# Mutating a minibinder against a small heat shock protein domain

The surface this binder covers has two parts: a helical stretch rich in leucines and aromatics, and a set of strands where hydrophobic and charged side chains mix. It belongs to an SHSP domain-containing protein from Bacillus coahuilensis.

Target: MNVPEDQNHLGRWESVLKGLLLDPFTNYLDEQLFRIDLYDTTDKYIIEVLTENLDIDEIEITKEGKLLAIQLKILGEASVRLRKVPFPFDLKFHQVEAIKYRHWFEISINKEAIKSNVNQFNIRIQGE

Starting binder, 90 residues: RRRRRRKKDYNFIISEERIAEVLIFIIEEDPGPETIKLIIEFLKKYPSSFLFEMIIAYLESIKDDVKGEEKANIKKLIKAVKKLLEEEKQ

The two are predicted to dock like this:
Amino acid sequence: MNVPEDQNHLGRWESVLKGLLLDPFTNYLDEQLFRIDLYDTTDKYIIEVLTENLDIDEIEITKEGKLLAIQLKILGEASVRLRKVPFPFDLKFHQVEAIKYRHWFEISINKEAIKSNVNQFNIRIQGE
Amino acid sequence: RRRRRRKKDYNFIISEERIAEVLIFIIEEDPGPETIKLIIEFLKKYPSSFLFEMIIAYLESIKDDVKGEEKANIKKLIKAVKKLLEEEKQ
Repeated sequence: MNVPEDQNHLGRWESVLKGLLLDPFTNYLDEQLFRIDLYDTTDKYIIEVLTENLDIDEIEITKEGKLLAIQLKILGEASVRLRKVPFPFDLKFHQVEAIKYRHWFEISINKEAIKSNVNQFNIRIQGE
Repeated sequence: RRRRRRKKDYNFIISEERIAEVLIFIIEEDPGPETIKLIIEFLKKYPSSFLFEMIIAYLESIKDDVKGEEKANIKKLIKAVKKLLEEEKQ
């Protein structure tokens, strides 16, 4: 994946931003990194990380303020793939759980805040 | 080829979260002055106090981890987005 650096950055960003204005649900990062599906339910936000076509070594989920950092370590790739999903609250006060399924990972973020911070700052799940 | 996302379960807030994610990615990849200008122009076209607050929170979280001209660019962006936020709250 050889992208010419410094020659097309501004054109690329301008194109990405124009696409985002037209359809914010069609996400550039789904195409460049990995696909997630986001759901807003009564008591939780749910993220499905689609892994069907990826050989996952490890997924690491980290709370970074209002950002949930989702890092995939993929077998055969030198670099990790990272997405940072923003939320309307500071994640340190909210329970985060992750469950591995056969073809996806499910991350749930509880909408109910607790008075003290949750003593969980990251979650690591091994692939197969 | 792109599978259409299911939109019946999504709230308006998810739209801003997706937008913020892309903007944060661009800032982390290329925090130069021309990129910052593009981001400010985008935010003027998509005014949302929620989006502005998320971007400000992110920028404040990283400003002390950057140096020199990059830090100056981040500070300029913070100031610009805070101005947009004040205008939106009116």

Binder helix 1 spans both parts, from target Trp13 and Leu20 to Arg83 and Pro86. Helix 2 lies on the target's helical leucines, while helix 3 reaches its Leu67, Phe87 and Pro88. Every structure and outcome here is computed, and no binding has been measured.

## Step 1: N11R

The bottom line on N11R is poorer predicted binding. Binder Asn11, in the loop before helix 1, only grazes target Asp40. Arginine reaches target Tyr39, Thr41 and Ile46 and forms salt bridges with Glu48 and Glu106, while binder Glu21 loses target Pro86. The added contacts look attractive and don't explain the decline. The starting design remains the lead.

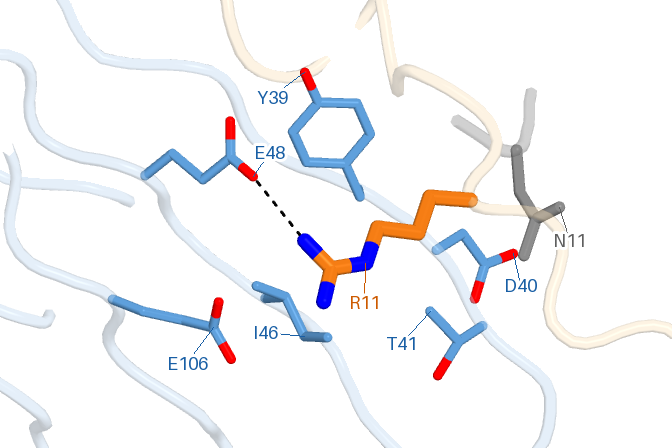
N11R, with the old side chain gray, the new one orange, and target residues including Asp40, Glu48 and Glu106 blue. Dashes in these pictures mark polar contacts in a single prediction; the text counts only contacts that most of the models share.

## Step 2: V22R and Y58L

With V22R and Y58L, engagement with the target likely fades. In helix 1, Arg22 keeps valine's contact with target Leu20 and adds Val16. In helix 3, position 58 trades target Leu67 for Pro86, and the binder shifts. A charge among hydrophobic residues or the missing aromatic ring could be responsible. Neither mutation is kept.

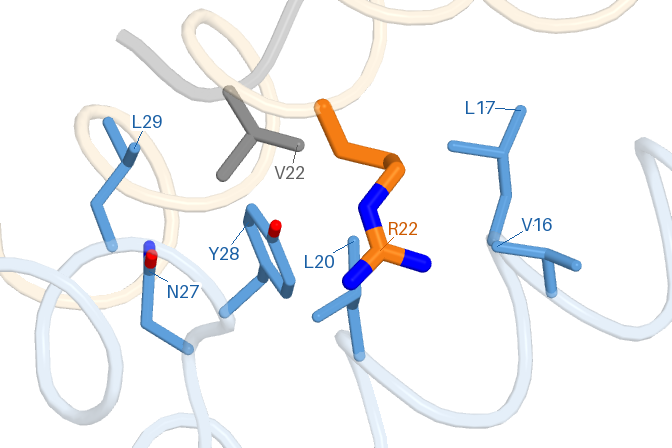
V22R near target Val16, Leu17, Leu20 and Leu29.

## Step 3: E17S

The predicted consequence of E17S for complex formation is a large gain. Glu17 in binder helix 1 rests against target Pro86, whereas serine hydrogen-bonds to that proline's backbone. The bond may help, as may removing a carboxylate from a largely nonpolar site. Although binder Phe25 loses target Trp13, this becomes the current lead.

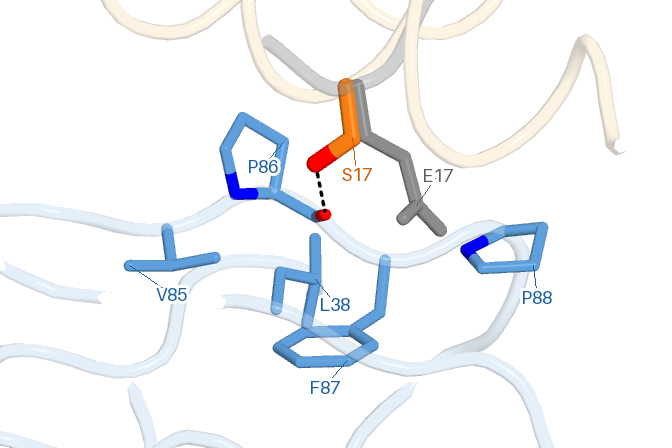
E17S beside target Val85, Pro86 and Phe87.

## Step 4: R5N and S17M

R5N and S17M leave the modelled hold tighter than the current lead's. Binder Met17 gives up serine's hydrogen bond and nestles against target Leu38, Tyr45 and Phe87, while loop position 5 lets go of target Tyr39. Target Pro86 now meets binder Ile24 instead of Ala20 and Met54. Filling a hydrophobic pocket with a flexible side chain is a plausible explanation, though the mutations aren't tested separately. Both carry forward.

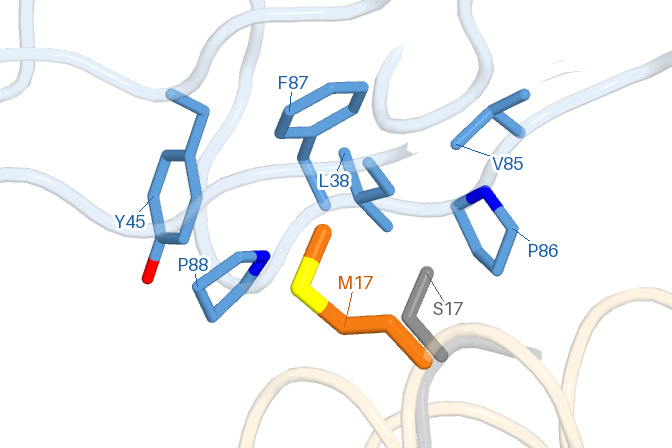
S17M among target Leu38, Tyr45 and Phe87.

## Step 5: R6K and M54F

R6K and M54F are predicted to make the design bind worse. Loop position 6 loses target Tyr39. In helix 3, Met54 only brushes target Pro86, while phenylalanine presses against Lys66, Leu67 and Pro86. Binder Ile24 and Ala57 lose their contacts there, so the ring may be displacing its neighbours. The pair is dropped.

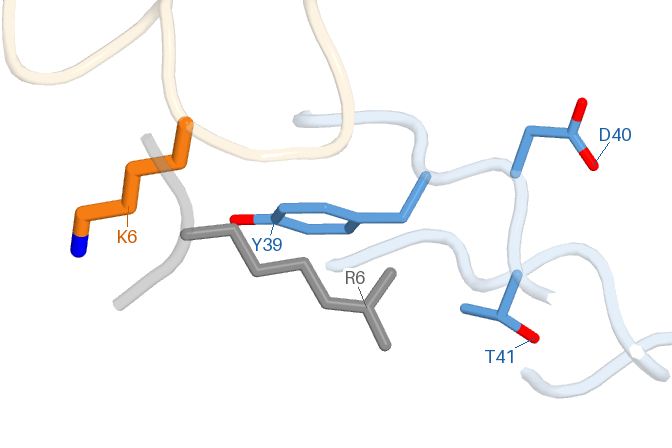
R6K with target Tyr39, Asp40 and Thr41.

## Step 6: M17V and L38F

For M17V with L38F, the bottom line is much poorer predicted binding. Binder Val17 keeps target Leu38 but loses Tyr45 and Phe87. In helix 2, Phe38 adds target Trp13 and Leu17 to the existing Leu10 and Glu14 contacts. Valine may underfill its pocket, or phenylalanine may crowd the helical patch. The lead stands.

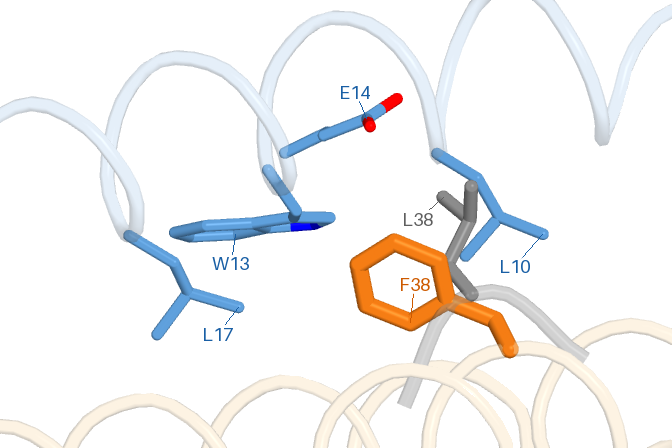
Binder L38F against target Leu10, Trp13, Glu14 and Leu17.

## Step 7: R3Y and R4K

The R3Y and R4K variant's engagement likely remains steady. In the binder's N-terminal tail, position 3 loses salt bridges to target Asp37 and Glu48 and contact with Leu50 and Trp104. Position 4 loses target Ile46. These interactions apparently contribute little, perhaps because the tail is mobile. The lead is unchanged.

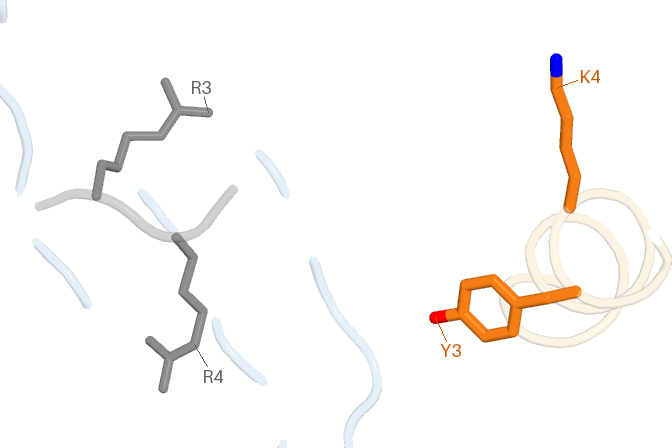
R3Y and R4K, with no target residue near enough to draw.

## Step 8: I14A and F42M

I14A and F42M leave the predicted grip looser. Ile14 in helix 1 touches target Phe25, Leu38, Tyr39, Asp40 and Tyr45, while alanine merely skims Leu38 and Asp40. In helix 2, Met42 retains phenylalanine's contacts with target Leu17, Leu20 and Leu21. Lost packing at 14 is a reasonable suspect, but it isn't isolated. Neither is kept.

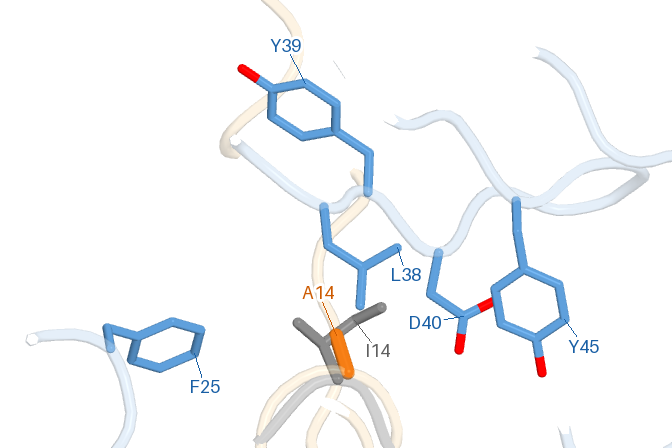
I14A facing target Phe25, Leu38, Asp40 and Tyr45.

## Step 9: R18M and T35V

R18M and T35V make no real difference to computed complex formation. In helix 1, Arg18 lies against target Phe25 and pairs with Asp30, but also sits near the target's positive Arg83. Methionine makes only glancing contacts, so lost attraction and relieved repulsion may cancel. Position 35 in helix 2 hardly reaches target Leu10 and Trp13 either way. The lead stays.

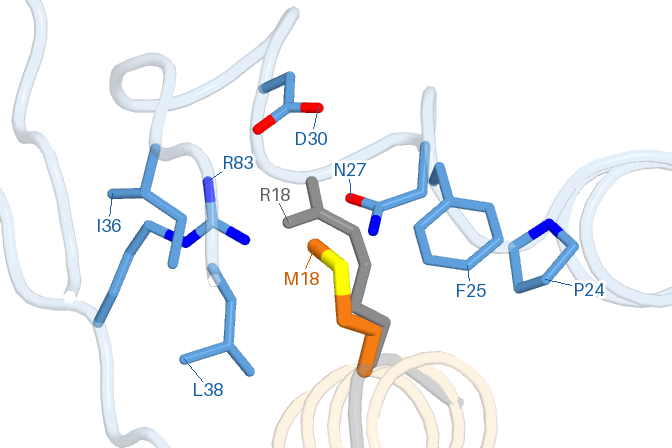
R18M near target Phe25, Asp30 and Arg83.

## Step 10: R6K

With R6K alone, the design is expected to bind no differently. Binder position 6 again loses target Tyr39, apparently at little cost, which points to M54F as the likely problem in step 5. The lead keeps Arg6.

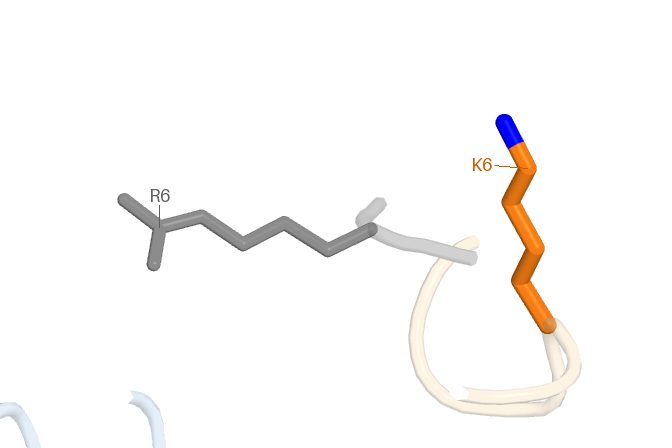
R6K, with no target residue within drawing range.

## Step 11: A57I

A57I comes down to poorer predicted binding. Both side chains touch target Lys66 from helix 3, and binder Ala20 and Met54 regain target Pro86. The contacts don't explain the loss, though β-branched isoleucine generally suits a helix less well than alanine. Ala57 stays.

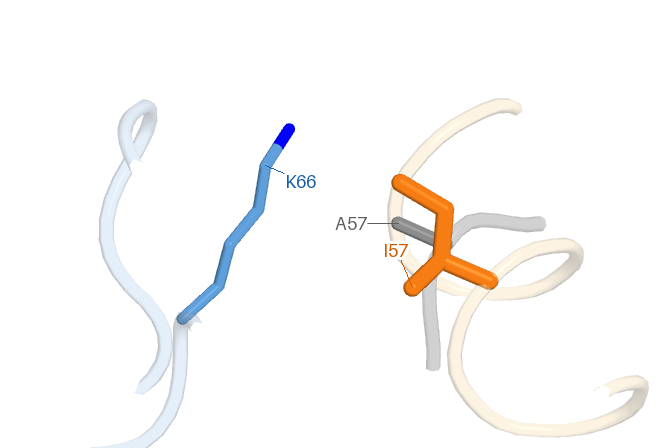
A57I next to target Lys66.

## Step 12: K8F and E21Y

With K8F and E21Y, engagement likely fades sharply. In helix 1, Tyr21 loses glutamate's salt bridge to target Arg83 and its contacts with Leu29 and Lys84, reaching Asn27, Ile36 and Leu38 instead. Loop position 8 goes from grazing target Phe25 to lying on Tyr39 and Ile46. The broken charge pair may contribute, although Phe8 could too. Both are discarded.

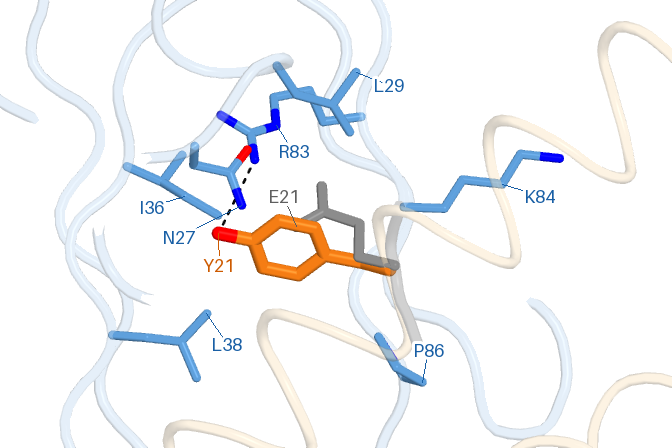
E21Y among target Asn27, Ile36, Leu38 and Arg83.

## Step 13: D9K

D9K has essentially no predicted consequence for complex formation. Binder Asp9 has no stable partner, and lysine scarcely reaches target Asp40. This loop position seems too peripheral for a charge reversal to matter, and the lead is unchanged.

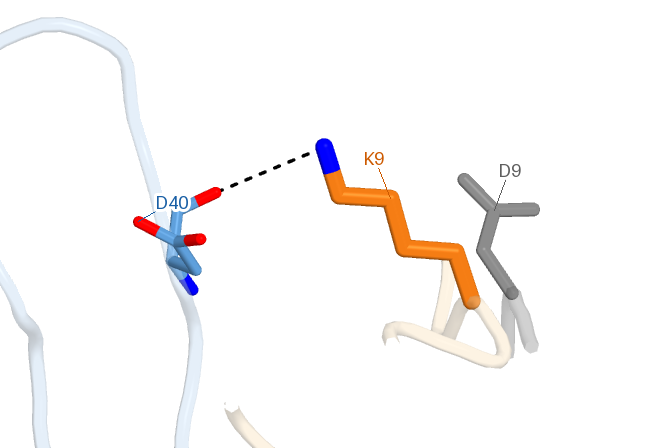
D9K near target Asp40.

## Step 14: E21Q

E21Q leaves the modelled hold looser than the current lead's. Binder Gln21 replaces the salt bridge to target Arg83 with a hydrogen bond, keeping Val85 and Pro86 but losing Leu29 and Lys84. Because glutamine is nearly glutamate's size, this suggests that the charge itself matters, consistent with step 12. Glu21 stays.

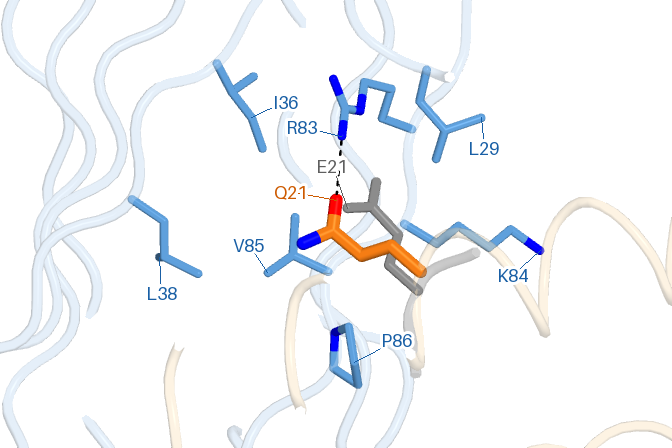
E21Q beside target Arg83, Lys84, Val85 and Pro86.

## Step 15: R18L and Y46M

R18L and Y46M give a design predicted to bind about as well. Binder Leu18 keeps target Phe25 and adds Leu38, shedding both the Asp30 salt bridge and the Arg83 repulsion. Loop residue Met46 touches target Leu21 just as tyrosine does. Both positions look tolerant, but neither mutation is adopted.

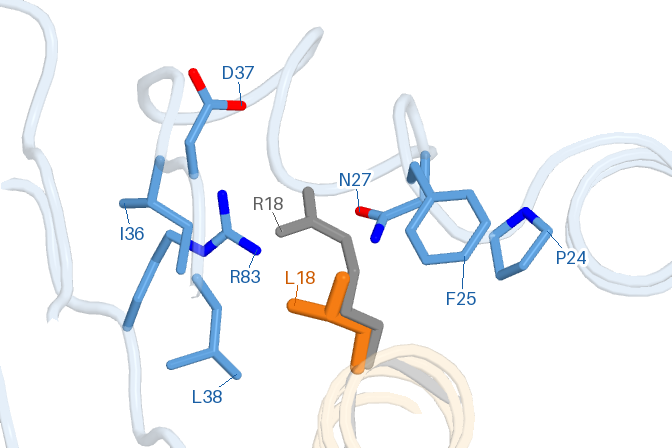
R18L near target Phe25, Leu38 and Arg83.

## Step 16: R6Y and F25R

The bottom line on R6Y with F25R is far poorer predicted binding. In binder helix 1, Phe25 sits among target Trp13, Tyr28 and Leu29. Arginine loses Tyr28 and hydrogen-bonds to the backbone of target Leu82. Position 6 loses target Tyr39, a loss tolerated in step 10. That casts suspicion on placing a charge in an aromatic patch, although R6Y is untested alone. The pair is dropped.

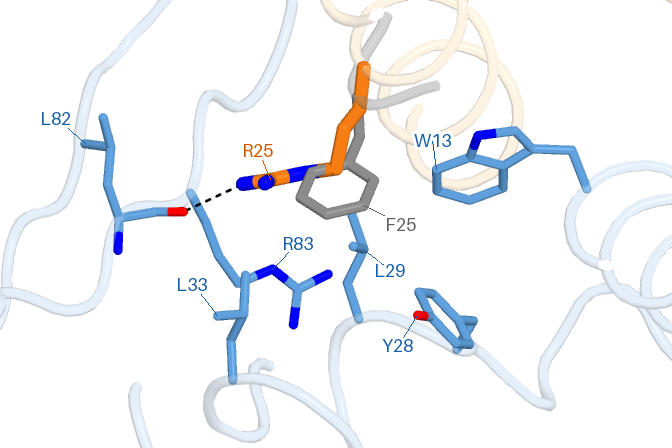
Binder F25R among target Trp13, Tyr28, Leu29 and Leu82.

## Step 17: R3I

The R3I variant's engagement likely holds steady. Binder Ile3 keeps target Leu50 but loses Trp104 and the salt bridges to Asp37 and Glu48. As in step 7, these tail contacts seem dispensable, and the lead stands.

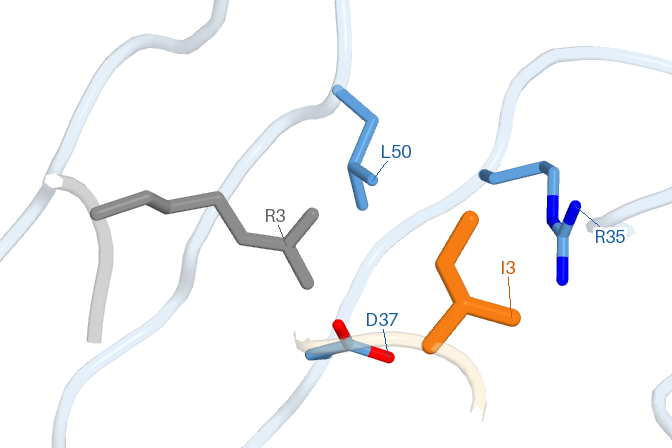
R3I near target Arg35, Asp37 and Leu50.

## What this target wants from a binder

The best design overall comes from step 4. It carries R5N and E17M, the latter reached by way of serine, and is predicted to bind far better than the start.

Final binder: RRRRNRKKDYNFIISEMRIAEVLIFIIEEDPGPETIKLIIEFLKKYPSSFLFEMIIAYLESIKDDVKGEEKANIKKLIKAVKKLLEEEKQ

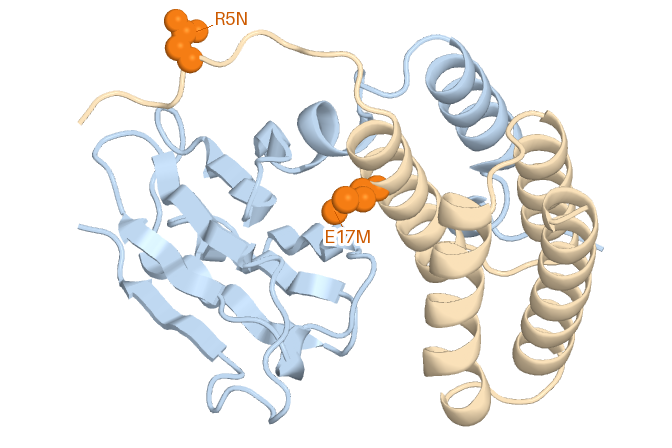
The final complex, with the target pale blue, the binder pale orange, and the R5N and E17M side chains as orange spheres.

The predictions favor an interface carried by binder helix 1. At position 17 they prefer serine to glutamate, and the best design has methionine reaching target Leu38, Tyr45 and Phe87. At 21 they favor glutamate paired with target Arg83. Paired mutations also suggest keeping a substantial hydrophobic residue at 14, a nonpolar one at 22, and an aromatic at 25 against target Trp13 and Tyr28.

Binder positions 3, 4, 6, 9, 18, 35 and 46 tolerate the substitutions tried. The predictions argue against isoleucine at 57, probably phenylalanine at 54 and, less certainly, arginine facing the target's hydrophobic helices. Extra contacts alone are a poor guide, since several variants gain them and still lose predicted binding.